Q: The target is a DUF424 domain-containing protein from unclassified archaea: MHGLRRQVPHKNMIFSKTHKSGNELLLSACDSSLIGSKLTNGEGGVIEVSENFYGNTETTPEQLLILIRSATIVNLLGQETIKAAAENKICTPENIITIQGVPHAQIFRIF

The starting minibinder is: MASKRATAERRWRELRRALRRAARRYGDPKEERAVERFLRIADKLVEQGEDADDILEFLLLFYISLSEKLKKQ

Modelled complex:
Amino acid sequence: MHGLRRQVPHKNMIFSKTHKSGNELLLSACDSSLIGSKLTNGEGGVIEVSENFYGNTETTPEQLLILIRSATIVNLLGQETIKAAAENKICTPENIITIQGVPHAQIFRIF
Amino acid sequence: MASKRATAERRWRELRRALRRAARRYGDPKEERAVERFLRIADKLVEQGEDADDILEFLLLFYISLSEKLKKQ
């Protein structure tokens, strides 16, 4: 048993989860600081950033890129998550939108 | 629990119609195909036990993304 169980309240990590549906793999990934948040674009929809959907598995930028390559649909939410993808040309500025200042991209990777 | 599921399913159906309308207005056949494929995957995920509210959130994010693209036309 390690002694200090310290939550890292200030480090913003990438969380991810893989969802499988028949032949399709969906990857959802977001900044850990967003879990539990609600986002709206002012058009009446409220987006709840769910741990059940985005997961709680810490994912490095390198691991994220590997997961993206295996997924058919990729949903990315948050500044650190989008930075990792954009720096490796997974998404472009044209694919990125902002929702209350939070960047988001959705990518179809047809195989 | 049943009430929550029924509400999510109703909002999901409304969002399906909105997504299809937005894709048709956008006018790019590639986008229309992406919407239809996404909806089939979303249906399967819900049928396989994914939380319908979580899938609704994913659909809403797609709709918001498409709506922003329409504004730029």
């Amino acid at each position: 048993m390690h002694g200090l169980r310290r939550q890292v309240p200030h480090k913003n990590m990438i969380f991810s989860k893989t969802h499988k549906s028949g032949n399709e793999l969906l990857l959802s990934a977001c900044d850990s600081s967003l879990i539990g948040s609600k986002l709206t674009n002012g058009e009446g929809g409220v987006i709840e950033v769910s741990e059940n959907f985005y997961g709680n598995t810490e994912t490095t930028p390198e691991q994220l890129l590997i997961l993206i390559r295996s997924a058919t649909i990729v949903n990315l939410l948050g500044q650190e998550t989008i930075k990792a993808a954009a720096e490796n040309k997974i998404c472009t500025p044209e694919n990125i939108i902002t929702i209350q200042g939070v960047p988001h991209a959705q990518i179809f990777r047809i195989f | 629990m049943a009430s929550k599921r029924a509400t999510a399913e109703r909002r999901w159906r409304e969002l399906r119609r909105a997504l299809r309308r937005a894709a048709r207005r956008y006018g790019d056949p590639k986008e229309e195909r992406a919407v239809e494929r996404f909806l089939r995957i979303a249906d399967k995920l819900v049928e396989q036990g994914e939380d319908a509210d979580d899938i609704l959130e994913f659909l809403l994010l797609f709709y918001i993304s498409l709506s922003e693209k329409l504004k730029k036309q």

A: Every structure and binding outcome here is computed, not measured.

Q: The binder's Asp54, in helix 3, hydrogen-bonds to the target's Ser50 and Asn52 and touches Phe53. Asp54 to Met: keep or toss?

A: Keep; predicted binding improves. Met gives up those hydrogen bonds but lies against the target's His19, Asn52 and Phe53. This partly aromatic patch probably suits a flexible nonpolar chain better than a charge.

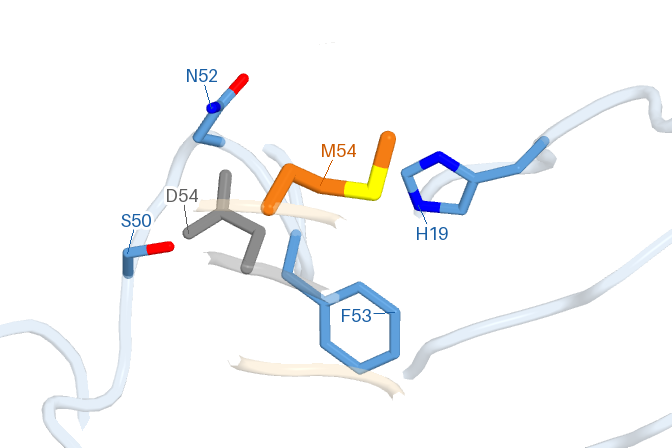
Asp54 to Met, with the old side chain gray, the new one orange and the target's His19, Ser50, Asn52 and Phe53 blue. Only one of the repeated predictions is pictured each time, with dashes for its possible hydrogen bonds; a bond that most other predictions lack is treated as absent in the text.

Q: In helix 2, the binder's Ile41 touches the target's Glu24 and Ile73, and its backbone bonds to Ser21. Binder Lys71 forms a salt bridge with target Glu43. True or false: Ile41 to Tyr with Lys71 to Leu would outperform the best design so far.

A: False, it is predicted to underperform. Tyr reaches the target's Leu26 and His19 backbone, while Leu71 finds no steady partner. The ring's bulk or the lost salt bridge could be responsible.

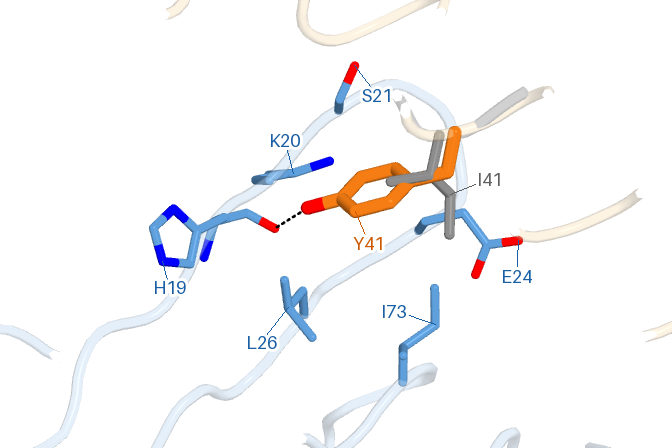
Ile41 to Tyr beside target His19, Ser21, Glu24, Leu26 and Ile73.

Q: The binder's Gln48 bonds to the backbone of target Lys20 and Gly22, and its Leu61 rests on target Ile47, Phe53 and Tyr54. Which direction does affinity move with Gln48 to Glu and Leu61 to Ser?

A: Downward, in the prediction. The new Glu bonds to target Ser21 and the new Ser to Asn75. Losing leucine's nonpolar contacts is a plausible cost, though this pair cannot separate the two effects.

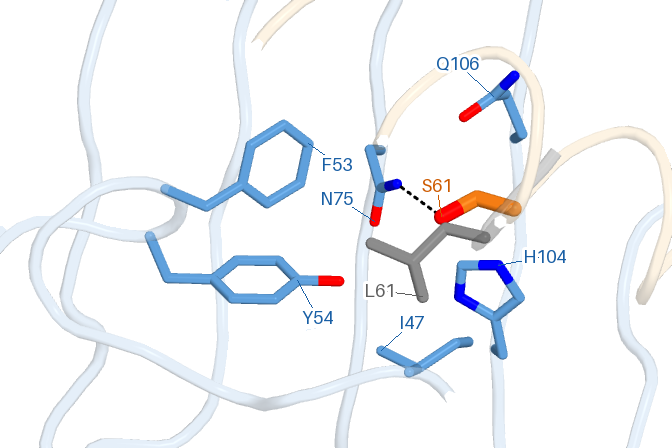
Leu61 to Ser near target Ile47, Phe53, Tyr54 and Asn75.

Q: The binder's Ser67, in helix 3, hydrogen-bonds to target Asn41. Does Ser67 to Gln bring about stronger binding?

A: No, modelled binding weakens. Gln keeps that bond and also touches target Glu43, but helix 2 loses contacts with target Ser21. The longer side chain may disturb how the binder sits.

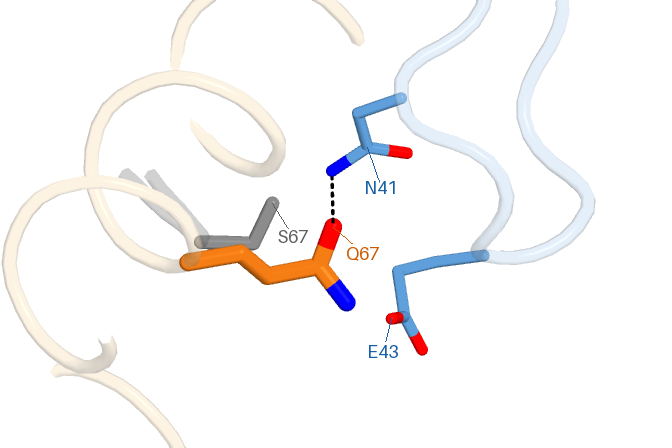
Ser67 to Gln beside target Asn41 and Glu43.

Q: Ser67 to Leu changes the same partner of target Asn41. Keep or toss?

A: Toss; predicted binding worsens. Leu touches target Glu43 and cannot make serine's hydrogen bond. Since Gln keeps the bond and also fares worse, small size seems to matter here.

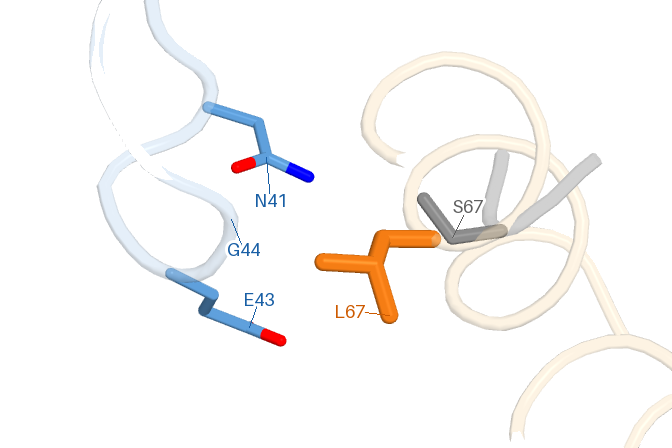
Ser67 to Leu beside target Asn41, Glu43 and Gly44.

Q: The binder's Phe58, in helix 3, sits against target Leu26 and Phe53. True or false: Phe58 to Met would outperform the best design so far.

A: True, it is expected to outperform it, and Met58 joins Met54. It retains only the Phe53 contact, so added contact does not explain the gain. A slim, flexible chain may settle more easily than a rigid ring.

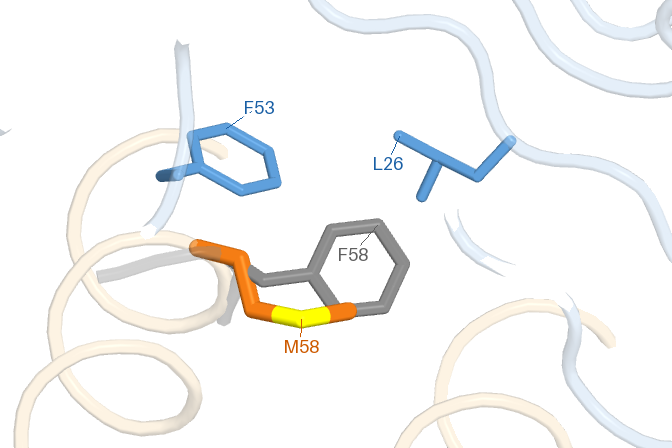
Phe58 to Met beside target Leu26 and Phe53.

Q: Which direction does affinity move if that Met58, resting on target Phe53, becomes Leu?

A: Sharply downward, by prediction. Leu touches both Leu26 and Phe53 on the target, but the binder's Ile41 loses hold of target Ser21. Like the original ring, a branched chain may fit this space less well than Met.

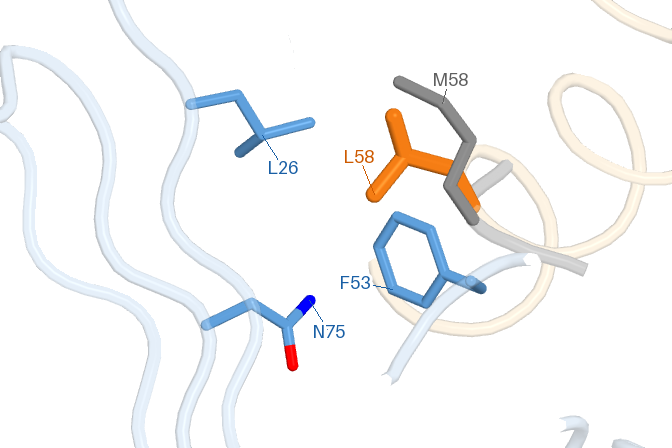
Met58 to Leu near target Leu26, Phe53 and Asn75.

Q: The binder's Leu61 now lies against target Ile47 and His104. Does Leu61 to Arg bring about stronger binding?

A: No, computed binding weakens greatly. The binder shifts position, and Arg meets target Ile97 and Gln106 instead. A long, charged side chain probably cannot be buried in leucine's largely nonpolar site.

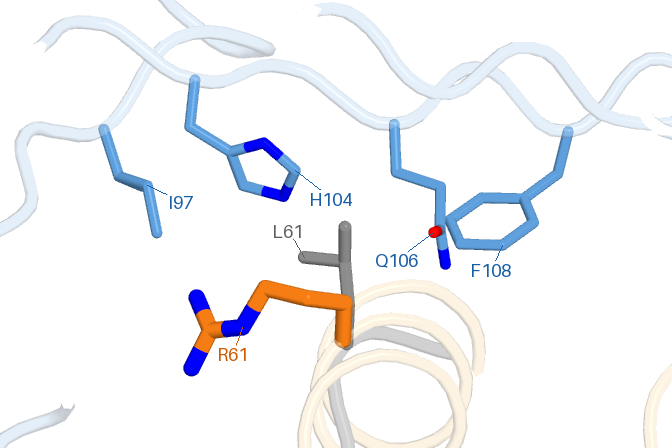
Leu61 to Arg near target Ile97, His104, Gln106 and Phe108, with the old binder laid onto the new pose.

Q: Leu61 to Gln puts an uncharged polar group by target Ile47 and His104. Keep or toss?

A: Toss; predicted binding worsens. Gln touches the target's Ile47, Phe53 and Tyr54 and hydrogen-bonds to Tyr54 and Asn75. Those bonds apparently fail to repay the cost of taking an amide out of water.

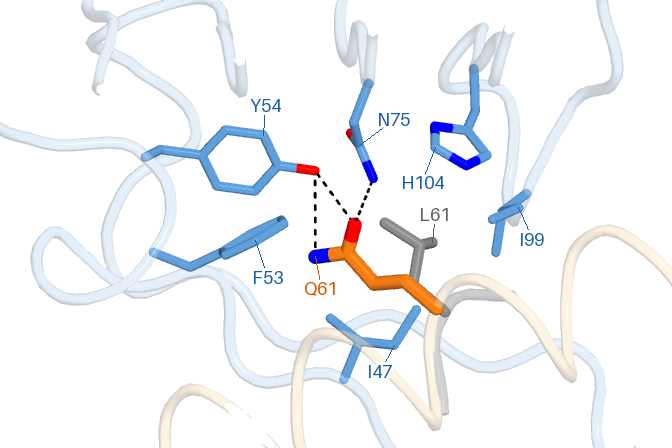
Leu61 to Gln among target Ile47, Phe53, Tyr54, Asn75 and His104.

Q: In helix 3, the binder's Phe62 touches target Phe108, and its Ile64 touches target Asn41, Ile47 and Ile99. True or false: Phe62 to Tyr with Ile64 to Val would outperform the best design so far.

A: True in the prediction, so both are carried forward. Each keeps its partners, while binder Arg37 gains contact with target Glu24, and binder Glu57 with target Val49. The fit may be subtly better, but neither substitution can be credited alone.

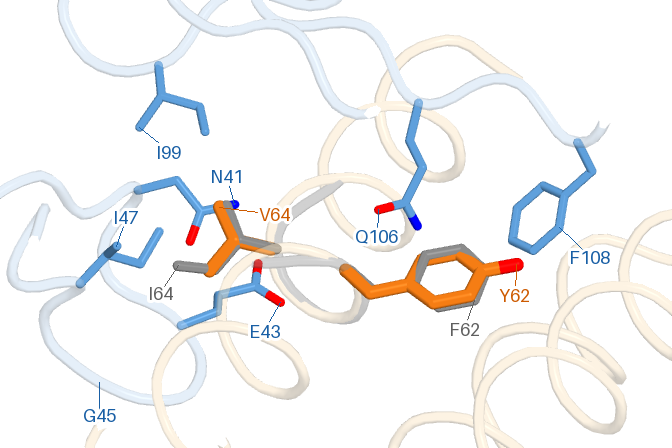
Phe62 to Tyr and Ile64 to Val near target Asn41, Ile47, Ile99 and Phe108.

Q: The binder's Ile41 contacts target Ser21, Glu24 and Ile73, and its Ser65 touches target Ile97. Which direction does affinity move with Ile41 to Leu and Ser65 to Tyr?

A: Nowhere; predicted affinity stays about level, and neither is adopted. Leu touches target Glu24 and Leu26 but loses Ser21 and Ile73. Tyr spreads across target Asn95, Ile97 and His104 through Gln106. A gain and a loss may cancel, or neither may matter much.

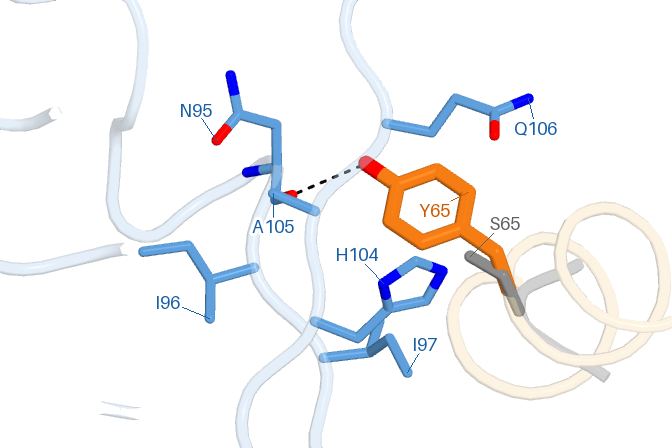
Ser65 to Tyr near target Asn95, Ile97, His104, Ala105 and Gln106.

Q: Back at the binder's Leu61, against target Ile47 and His104, does Leu61 to Ser alone bring about stronger binding?

A: No, modelled binding weakens. Ser bonds to target Asn75 and His104 but leaves Ile47, and the neighboring binder Leu60 loses contact with target Gly44 through Val46. As with Arg and Gln, a polar group seems a poor replacement for nonpolar bulk.

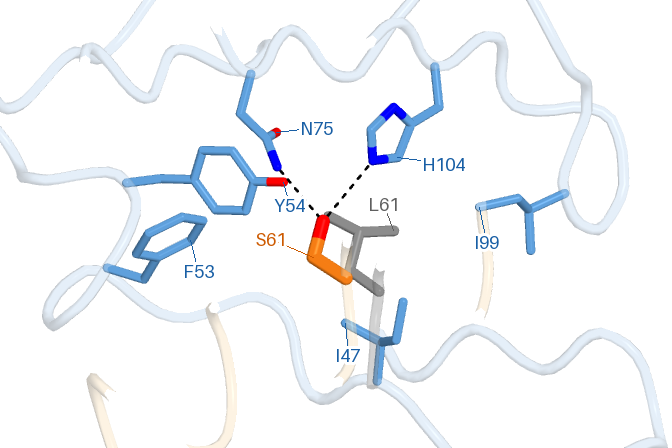
Leu61 to Ser near target Ile47, Asn75 and His104.

Q: The binder's Ala34, in helix 2, touches target Phe108. Ala34 to Asn: keep or toss?

A: Either; predicted binding is essentially unaffected, so Ala stays. Asn touches the same ring, while binder Arg37 loses contact with it. The position appears to tolerate a somewhat larger, polar residue.

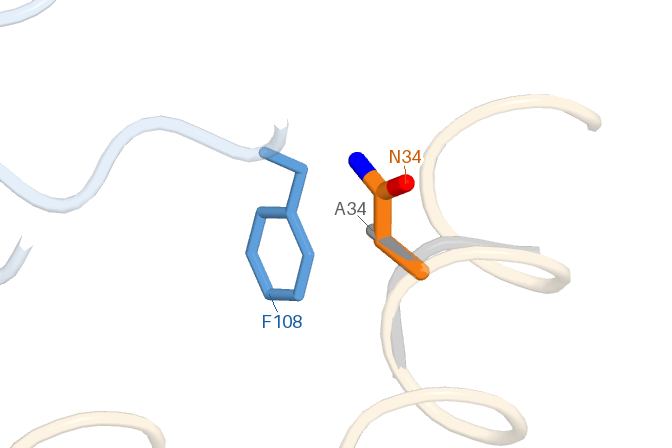
Ala34 to Asn beside target Phe108.

Q: The binder's Arg10, in helix 1, has no lasting target contact, and its Lys44, in helix 2, touches target Ser21. True or false: Arg10 to Gln with Lys44 to Arg would outperform the best design so far.

A: False, the two are predicted roughly to tie, and neither substitution is retained. Gln10 makes no steady contact either, and Arg44 still touches Ser21, so the target probably encounters much the same surface.

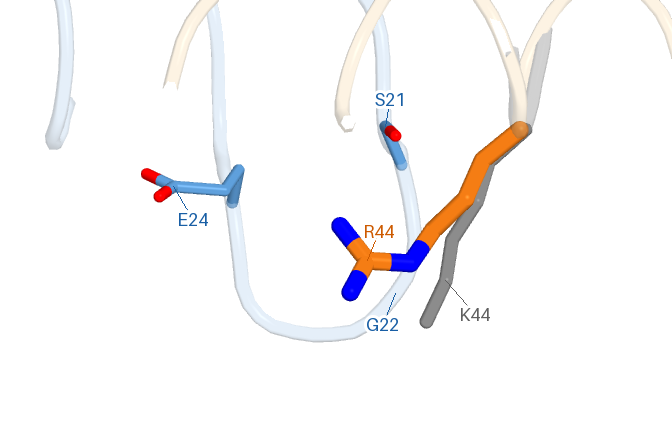
Lys44 to Arg near target Ser21, Gly22 and Glu24.

Q: The binder's Leu60 covers target Gly44 through Ile47, and its Leu61 meets target Ile47 and His104. Which direction does affinity move with Leu60 to Ala and Leu61 to Ser?

A: Steeply downward, in the prediction. Ala only grazes target Val46, while Ser touches Ile47 and bonds to Asn75. The drop exceeds that for Leu61 to Ser alone, suggesting that Leu60's cover of this loop matters too.

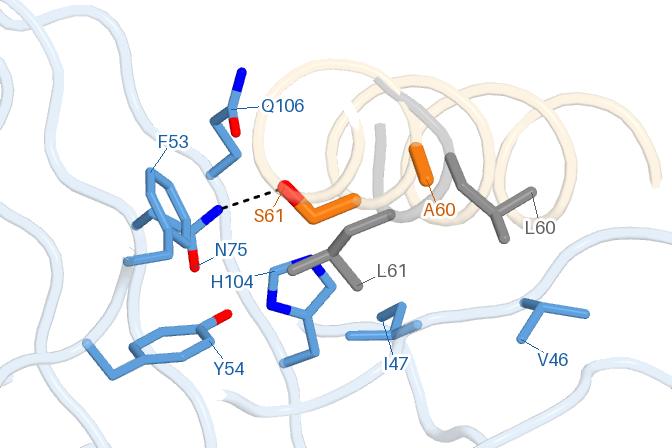
Leu60 to Ala and Leu61 to Ser near target Val46, Ile47, Asn75 and His104.

Q: The binder's Lys44 touches target Ser21. Does Lys44 to Arg alone bring about stronger binding?

A: No; predicted binding about matches the best design so far, and Lys remains. Arg makes the same contact, so either long, positive side chain seems to serve.

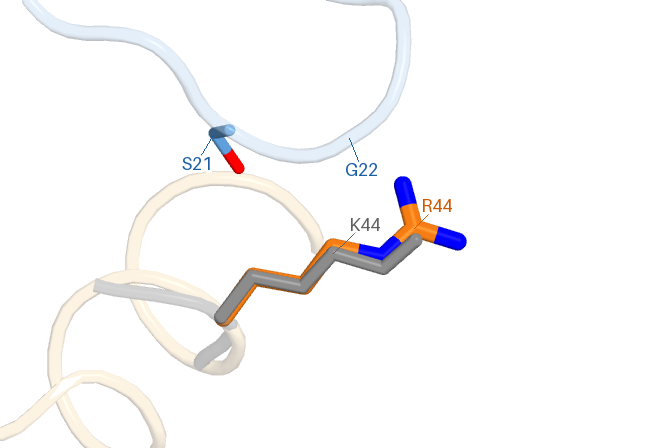
Lys44 to Arg beside target Ser21 and Gly22.

Q: Which design is best overall?

A: The one combining Asp54 to Met, Phe58 to Met, Phe62 to Tyr and Ile64 to Val. It is predicted to bind far better than the start, with a confidently modelled interface. Its sequence is: MASKRATAERRWRELRRALRRAARRYGDPKEERAVERFLRIADKLVEQGEDADMILEMLLLYYVSLSEKLKKQ

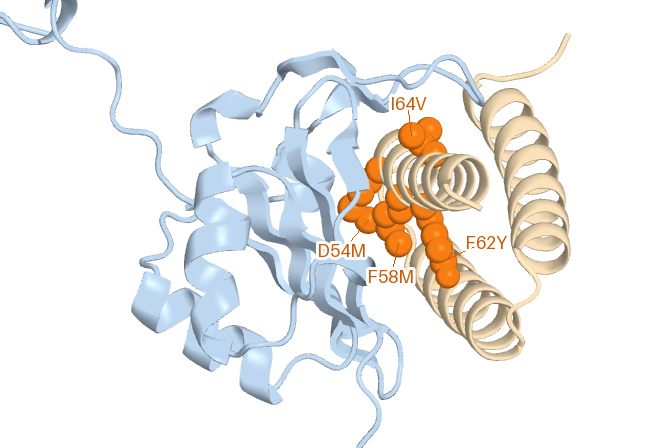
The whole final complex, with the target pale blue, the binder pale orange and side chains that differ from the start as orange spheres.

Q: What does this target want from a binder?

A: The predictions favor a largely nonpolar face on helix 3. Flexible methionines at binder positions 54 and 58 lie against target Phe53, leucines at 60 and 61 cover target Ile47 and its surroundings, and Val64 meets target Ile47 and Ile99. Binder Tyr62, favored only in combination with Val64, joins Phe38 against target Phe108.

Polar contacts border that face: the binder's small Ser67 bonds to target Asn41, its Glu57 to target Ser50, and its Arg37 pairs with target Glu24, though the last two are never varied. Positions 34 and 44 tolerate the modest changes tried.

The predictions argue against polar or charged residues at 61, Leu at 58, longer side chains at 67 and probably a shortened one at 60. They favor well-fitted nonpolar side chains in the center, even at the price of hydrogen bonds.